The target is an acylphosphatase from Lactobacillales: MKAVKIIVKGLVQGVGFRYTTKMLADELKIKGKVVNMPDGSVYIEAQSTDEASLEQFIAGVESSPSPAGRVDEMEVSEMKPKEYSRFSVIYR

The starting binder is an antibody Fv, with heavy chain (HC) and light chain (LC): VH: QVQLQESGPGLVKPSQTLSLTCSFSGFSLSDEGVGVGWIRQPSGKGLEWLAHIDYQGSKVYNPSLKSRLTISKDTSKNQVSLKITSVTAADTAVYFCAHADGDLLAFDYWGQGTLVTVSS VL: DIQMTQSTSSLSASVGDRVTITCRASQSLGNGVNWYQQKPGKAVKLLIYYASNLQSGVPSRFSGSGSGTDYTLTISSLQQEDFATYFCQQTYTLLFTFGQGTKLEIK

Modelled complex:
Amino acid sequence: MKAVKIIVKGLVQGVGFRYTTKMLADELKIKGKVVNMPDGSVYIEAQSTDEASLEQFIAGVESSPSPAGRVDEMEVSEMKPKEYSRFSVIYR
Amino acid sequence: QVQLQESGPGLVKPSQTLSLTCSFSGFSLSDEGVGVGWIRQPSGKGLEWLAHIDYQGSKVYNPSLKSRLTISKDTSKNQVSLKITSVTAADTAVYFCAHADGDLLAFDYWGQGTLVTVSS
Amino acid sequence: DIQMTQSTSSLSASVGDRVTITCRASQSLGNGVNWYQQKPGKAVKLLIYYASNLQSGVPSRFSGSGSGTDYTLTISSLQQEDFATYFCQQTYTLLFTFGQGTKLEIK
């Protein structure tokens, strides 16, 4: 099980980014969450037992899963896996 | 339960400014990802999107009408307003406001609409 | 600007029929298409979002498909309450362009 946290900046709120990220995650069987942050960024936690699927997910996020969105910056770091049963859009 | 209701003048004379108000309940424009859009429909014709305002105050206008449109919000009153300047008979339509979901990019809840007639 | 064309303005069908309504985009939209239902005297209702996802509370006889420039809304077995006008809408940009509508009438 490999887990990452991802911070994306750009045109990423109000443009379908969170839901299309969830669609990508579900397609690739990624577990975790996606959250809009108050500073306009999007925070993602993503984990999978399949490292290739996780790498595809990260690449898809960097390219923006939403055509209306644009990722200008992305930071990825490792994290400890959590107990996720699905990938969820989280509202603060 | 989300509800939206449009109010407007009913009758407006040509060259005047049309003012519309959307009053809503069951959500707030302080809720993240939320927006309100305006759509109109002339009698016997299709739907024409006019404008959208979101929870951050970001505004988008139909480019063919942009010079005549102003959208604004009053979050504390749960209201969104639309103004259309220099109206003509072509602006006669039923005007709808709708809740916009910024994750689905869809108008998932609509008001019943209000008829505005532009006539001398 | 993205244009959405529903070339059929009206369509006649009988209860129980399989009905397909089409929408063509002026450019590739991927899954960026929604479908709406409008009945006189009722609020407009979202049916399908992102081309193929069924909105909560919409009967399973409704489905959407398509990608690229060609999109369809299908009603597998038409019911009395399905006689309405149907609109496609692009969501590829925040400019929300609608198709002209297709009115589904009793044959």

Residues are numbered sequentially along each chain, and those without an HC or LC label belong to the target. All structures and binding outcomes here are computed predictions, not measurements.

The site centers on the target loop from Gln13 to Gly16 and the helix after it, which carries Arg18, Tyr19, Thr20 and Met23. CDR-H3 spans both: HC Gly102 makes a backbone-to-backbone hydrogen bond with Gly16, HC Asp103 forms a salt bridge with Arg18 and a hydrogen bond with Tyr91, HC Leu104 rests on Tyr19, and HC Leu105 covers Val15 and Gly16. Nearby, HC Glu32 also pairs with Arg18, and HC Tyr55 hydrogen-bonds to Gln13. LC Tyr49 and LC Tyr50 lie along the helix, while LC Tyr92 meets Pro67 in another loop. Each mutant is built on and compared with the template, meaning the best design so far.

With HC glycine 102 to glutamate and LC threonine 93 to serine, the binder is predicted to bind about as tightly as before. HC Glu102 keeps the backbone bond to Gly16 and adds a salt bridge to Arg18 and hydrogen bonds to Gly14 and Asn36, while HC Tyr55 loses Gln13. LC position 93 makes no lasting contact either way. The cost of stripping water from a charge may offset the new bonds. The template stays.

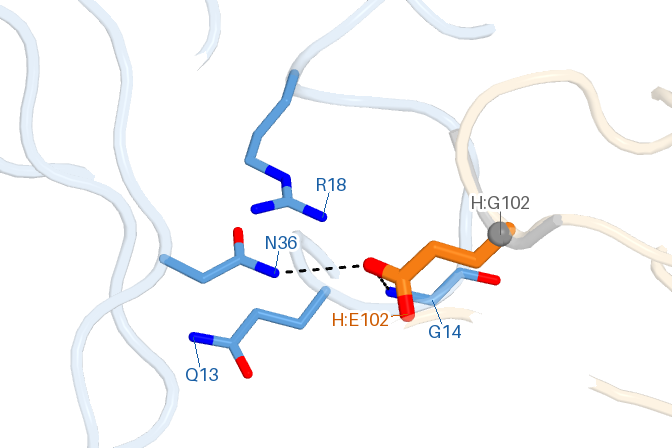
HC glycine 102 to glutamate beside Gln13, Gly14, Arg18 and Asn36, with the old side chain gray, the new one orange and target residues blue. Dashes in these pictures mark polar contacts in a single prediction; a bond that most other predictions lack is treated as absent in the text.

Our model suggests that HC glycine 102 to asparagine plus HC leucine 104 to phenylalanine severely hinders recognition of the target. The original residues hold Gly16 and Tyr19. The mutant cannot be placed reliably, so its contacts cannot tell us which mutation is responsible.

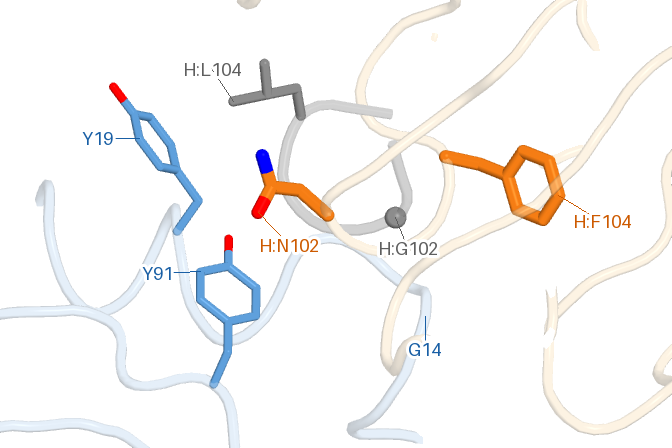
HC glycine 102 to asparagine and HC leucine 104 to phenylalanine, overlaid on the template's pose near Gly14, Tyr19 and Tyr91.

The HC leucine 105 to phenylalanine mutant looks, in the model, like a far worse binder than the template. The leucine fits against Val15 and Gly16. No dependable structure emerges with phenylalanine, but a plausible inference is that a large, rigid ring lacks room against this loop.

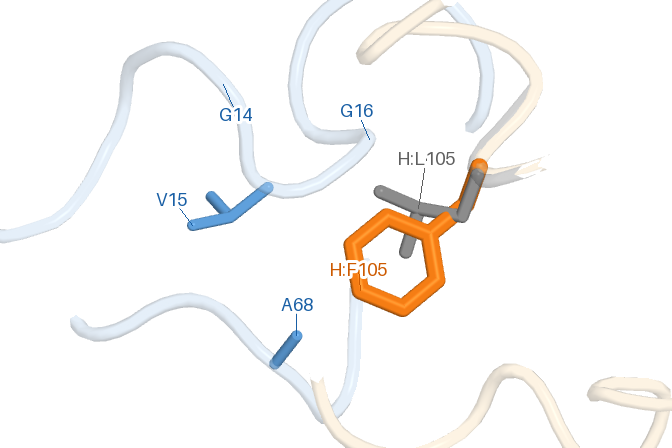
HC leucine 105 to phenylalanine, overlaid on the template's pose near Gly14, Val15, Gly16 and Ala68.

HC glutamate 32 to aspartate appears highly beneficial to predicted binding. This CDR-H1 residue keeps its salt bridge with Arg18 and gains a hydrogen bond to Asn36. The charge is unchanged and the side chain is one methylene shorter, so the benefit probably comes from a better placed, less mobile carboxylate. This mutant becomes the template.

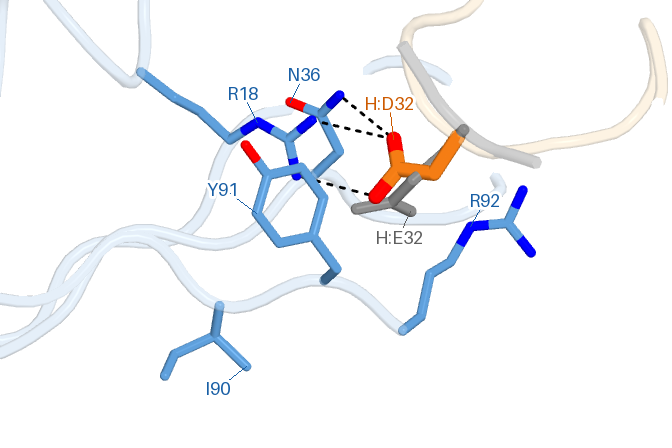
HC glutamate 32 to aspartate, with Arg18, Asn36, Ile90, Tyr91 and Arg92.

For HC aspartate 32 to glutamate with HC aspartate 103 to glutamine, the model reports greatly impaired binding. Both aspartates pair with Arg18 in the template, and the mutant's placement is uncertain. The first mutation undoes the previous gain and the second removes a negative charge, so both may contribute.

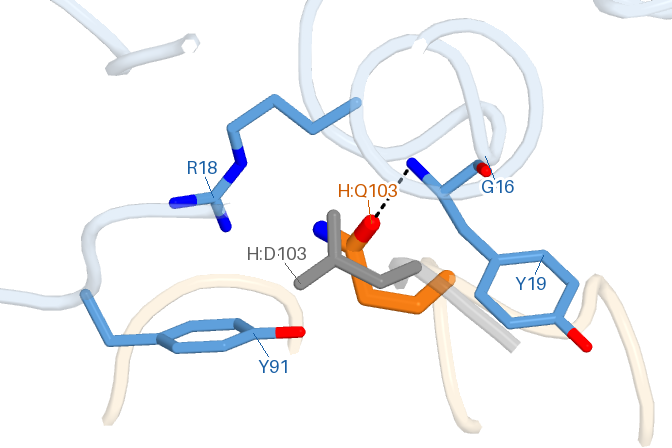
HC aspartate 103 to glutamine, with Gly16, Arg18, Tyr19 and Tyr91.

Per the model, binding after HC serine 58 to arginine and LC glycine 32 to phenylalanine moves upward. Neither original residue engages the target consistently. Now HC Arg58, in CDR-H2, lies against Leu11 and hydrogen-bonds to the Gln13 backbone, while LC Phe32, in CDR-L1, covers Thr20 and Pro67. LC Asn53 gains a hydrogen bond to Tyr19, although LC Tyr49 and LC Tyr50 give up some packing on the helix. Both larger side chains seem to reach additional surface, but their shares of the gain cannot be separated. Both are carried forward.

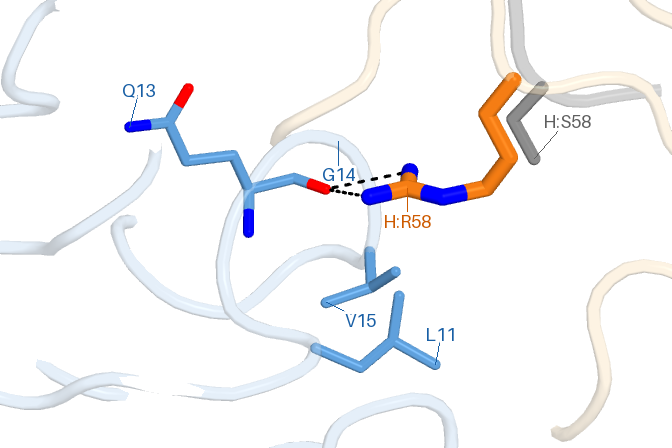
HC serine 58 to arginine, with Leu11, Gln13, Gly14 and Val15.

With HC arginine 58 to histidine and HC leucine 105 to serine, the binder is expected to bind much less tightly. HC His58 loses Leu11 and Gln13, and HC Ser105 only grazes Val15 and Gly16. Both shorter side chains probably loosen the hold on this stretch, and renewed helix packing by LC Tyr49 and LC Tyr50 does not compensate.

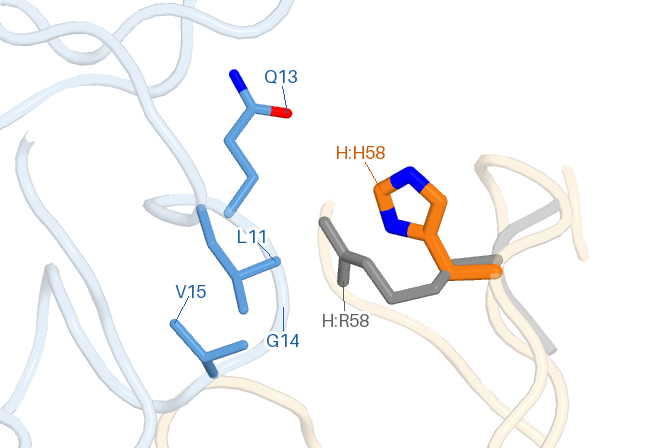
HC arginine 58 to histidine, with Leu11, Gln13, Gly14 and Val15.

HC aspartate 103 to leucine with HC leucine 105 to isoleucine appears very detrimental to modelled binding. HC Ile105 still covers Val15 and Gly16. HC Leu103 touches Arg18, Tyr19, Val89 and Tyr91, but cannot supply the salt bridge or the Tyr91 hydrogen bond. Bonds from HC Asp32 to the Arg92 backbone and from HC Tyr55 to Asn36 also disappear. Nonpolar contact seems a poor substitute for this polar network, though the isoleucine may share the blame.

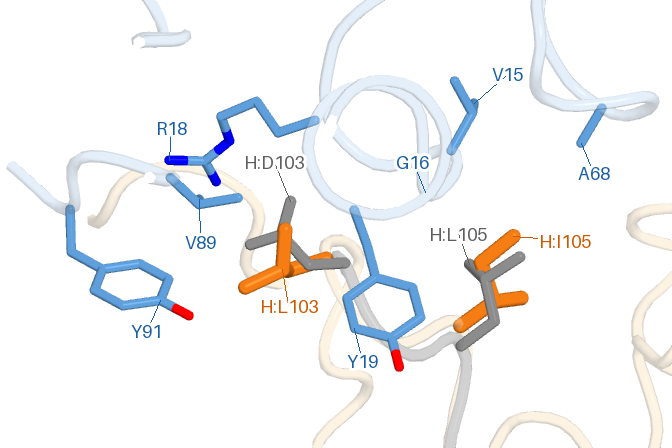
HC aspartate 103 to leucine and HC leucine 105 to isoleucine, with Val15, Gly16, Arg18, Tyr19 and Tyr91.

For HC aspartate 103 to serine, the model gives sharply impaired binding. HC Ser103 hydrogen-bonds to both Arg18 and Tyr91, so the partners remain but the salt bridge is gone. This single mutation isolates the position, and it suggests that a neutral hydrogen bond cannot stand in for the charge.

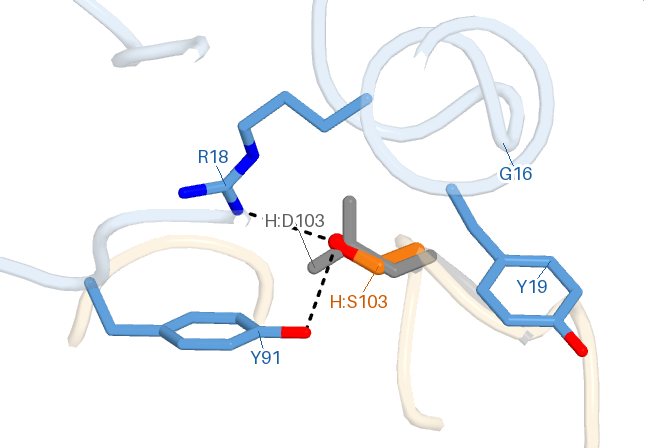
HC aspartate 103 to serine, with Gly16, Arg18, Tyr19 and Tyr91.

Computed binding after HC aspartate 54 to leucine and LC phenylalanine 32 to glutamate moves steeply downward. In the template, HC Asp54 of CDR-H2 just brushes Gly14, and LC Phe32 covers Thr20 and Pro67. A carboxylate would probably suit that largely nonpolar patch poorly, but without a trustworthy structure the cause remains open.

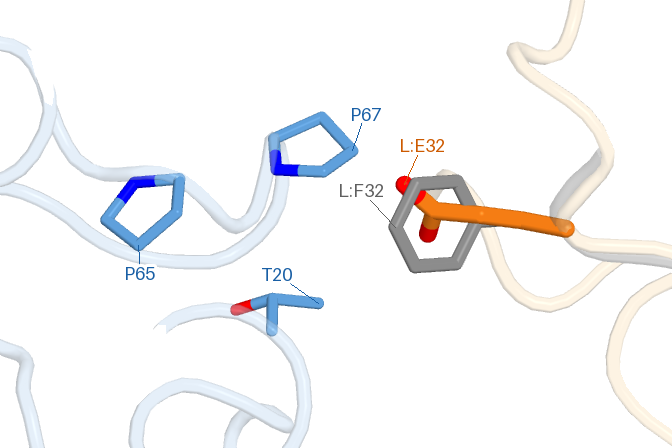
LC phenylalanine 32 to glutamate, overlaid on the template's pose near Thr20, Pro65 and Pro67.

With LC tyrosine 49 to phenylalanine and LC asparagine 53 to methionine, predicted binding is about as tight as the template's. LC Phe49, in the framework, rests on Tyr19 where the tyrosine only skimmed it, while LC Met53, in CDR-L2, loses the hydrogen bond to that residue. The changes may cancel, or each may matter little. Neither is kept.

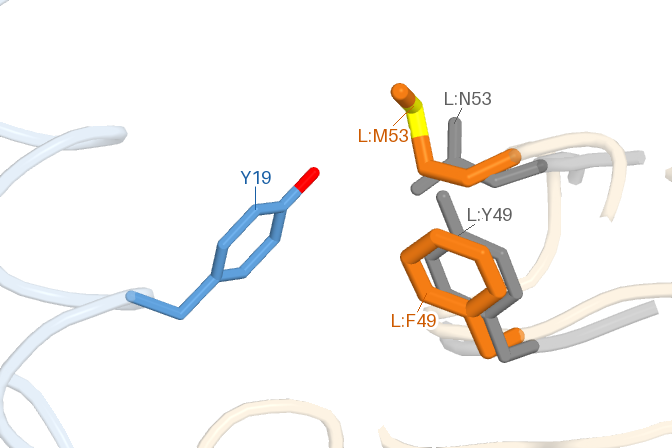
LC tyrosine 49 to phenylalanine and LC asparagine 53 to methionine, beside Tyr19.

Our model suggests that HC glycine 102 to leucine plus HC aspartate 103 to tyrosine hinders recognition. HC Leu102 meets Gly14 and keeps the backbone bond to Gly16, but loses the one this template makes to Val15. HC Tyr103 spreads over Arg18, Tyr19, Val89 and Tyr91 without the aspartate's polar bonds. Lost charge is again a likely cause, though the contacts do not explain why the drop is milder than with serine.

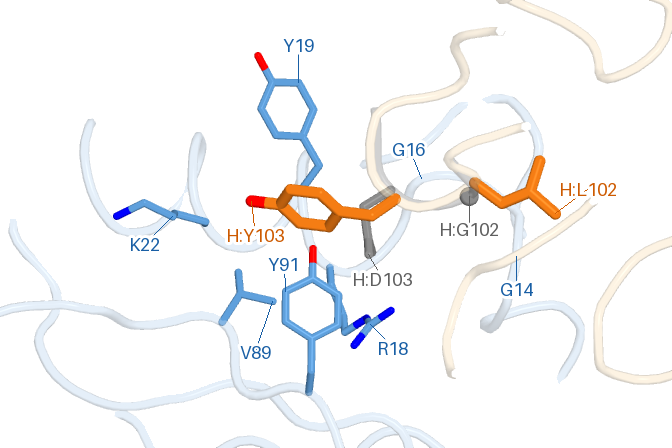
HC glycine 102 to leucine and HC aspartate 103 to tyrosine, with Gly14, Gly16, Arg18, Tyr19, Val89 and Tyr91.

The mutant with HC aspartate 32 to glutamate and LC leucine 94 to lysine is modelled as a far worse binder than the template. HC Glu32 still pairs with Arg18 but loses the hydrogen bonds to Asn36 and the Arg92 backbone. HC Tyr55 also loses its bond to Asn36, and HC Asp103 its bond to Tyr91. In CDR-L3, LC Lys94 hardly reaches Ala68, against which the leucine sat. The result fits the earlier preference for aspartate, although the lysine may add to the loss.

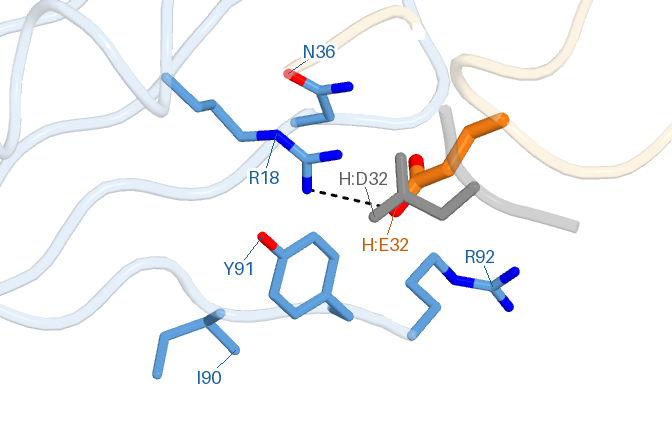
HC aspartate 32 to glutamate, with Arg18, Asn36, Ile90, Tyr91 and Arg92.

LC tyrosine 49 to histidine appears inconsequential for predicted binding. Either ring makes only glancing contact with Tyr19, which suggests a tolerant position at the rim of the interface. The template keeps its tyrosine.

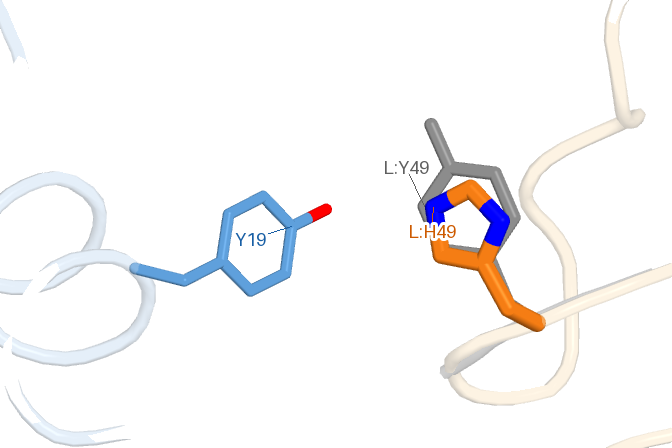
LC tyrosine 49 to histidine, beside Tyr19.

For HC arginine 58 to leucine with HC leucine 104 to phenylalanine, the model reports much weaker binding. HC Leu58 still touches Leu11, but its side chain cannot hydrogen-bond to the Gln13 backbone. HC Phe104 stays on Tyr19. The lost bond may matter, yet both mutants containing HC Phe104 fare badly, so the ring is also suspect.

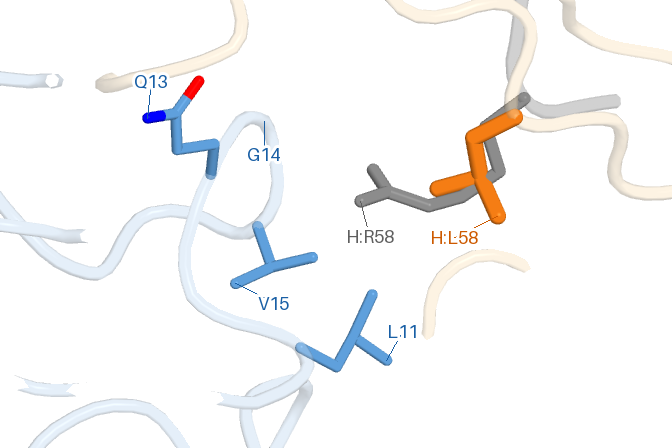
HC arginine 58 to leucine, with Leu11, Gln13, Gly14 and Val15.

Per the model, binding after LC asparagine 31 to isoleucine and LC threonine 91 to histidine rises above the template's. Neither original residue has a persistent contact. LC Ile31, in CDR-L1, now meets Met23, a natural pairing of nonpolar side chains. LC His91, in CDR-L3, only brushes Ala68, but its neighbor LC Tyr92 gains a backbone-to-backbone hydrogen bond there. LC Tyr49 and LC Tyr50 regain their helix packing as LC Asn53 loses its bond to Tyr19. The gain could reflect direct packing, a shift in CDR-L3, or both. This mutant becomes the template.

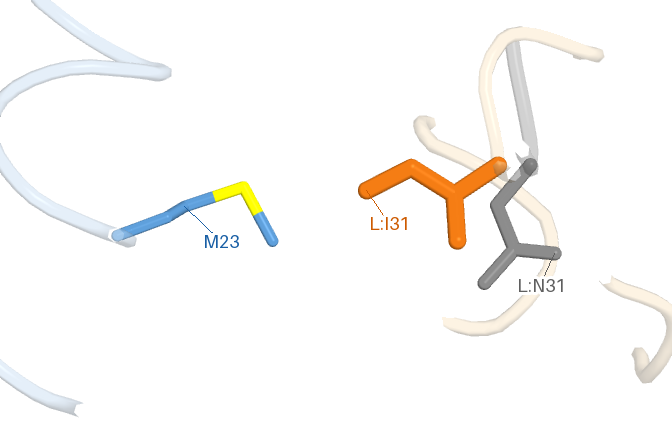
LC asparagine 31 to isoleucine, beside Met23.

With HC aspartate 103 to isoleucine and LC phenylalanine 32 to isoleucine, the binder is predicted to bind far less tightly. The mutations remove a charge paired with Arg18 and the ring over Thr20 and Pro67. The model settles on no clear arrangement, but the serine mutant at HC position 103 suggests that losing the aspartate could be enough.

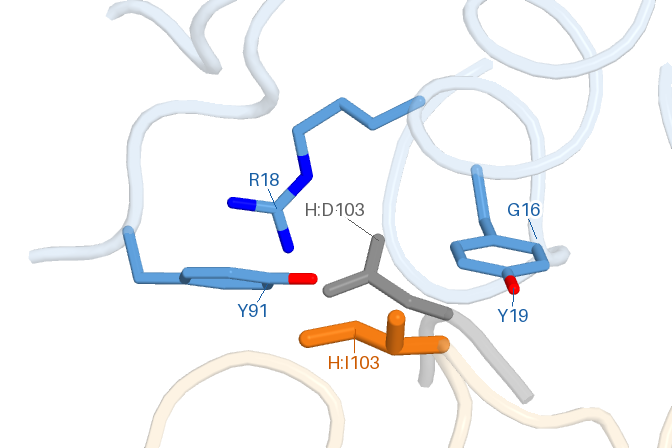
HC aspartate 103 to isoleucine, with Gly16, Arg18, Tyr19 and Tyr91.

The best design of the series is predicted to bind far better than the start. It carries HC glutamate 32 to aspartate, HC serine 58 to arginine, LC asparagine 31 to isoleucine, LC glycine 32 to phenylalanine and LC threonine 91 to histidine.

Its sequence is: VH: QVQLQESGPGLVKPSQTLSLTCSFSGFSLSDDGVGVGWIRQPSGKGLEWLAHIDYQGRKVYNPSLKSRLTISKDTSKNQVSLKITSVTAADTAVYFCAHADGDLLAFDYWGQGTLVTVSS VL: DIQMTQSTSSLSASVGDRVTITCRASQSLGIFVNWYQQKPGKAVKLLIYYASNLQSGVPSRFSGSGSGTDYTLTISSLQQEDFATYFCQQHYTLLFTFGQGTKLEIK

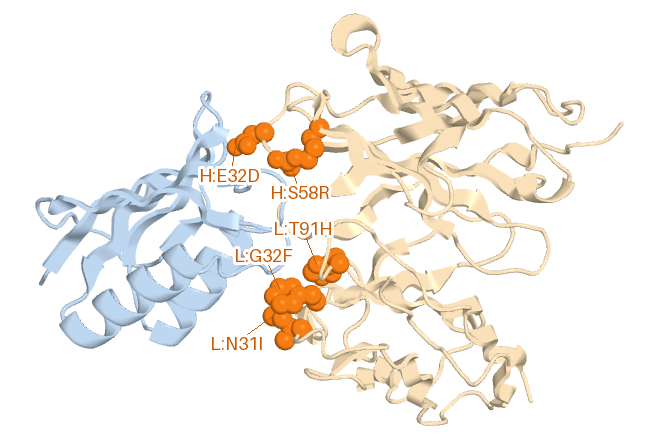
The whole final complex, with the target pale blue, the binder pale orange and side chains that differ from the start as orange spheres.

Above all, the predictions favor short acidic side chains around Arg18. HC Asp32 also reaches Asn36 and the Arg92 backbone, and HC Asp103 also bonds to Tyr91. Single mutations support both choices: avoid glutamate at HC 32, and keep the charge at HC 103, where every mutant with a neutral residue falls behind.

Along the loop and the start of the helix, the predictions favor backbone hydrogen bonding from HC 102, where glycine suffices, and leucines at HC 104 and HC 105. Avoid phenylalanine at HC 105. Serine there and phenylalanine at HC 104 are suspect, though neither is tested alone.

At the edges, paired mutations favor a long hydrogen-bond donor, arginine, at HC 58 for the Gln13 backbone, an aromatic ring at LC 32 for Thr20 and Pro67, and a nonpolar side chain at LC 31 for Met23, accompanied by LC His91. Charges at LC 32 and LC 94 appear only in mutants with much weaker predicted binding, whereas LC 49 tolerates each of the rings tried.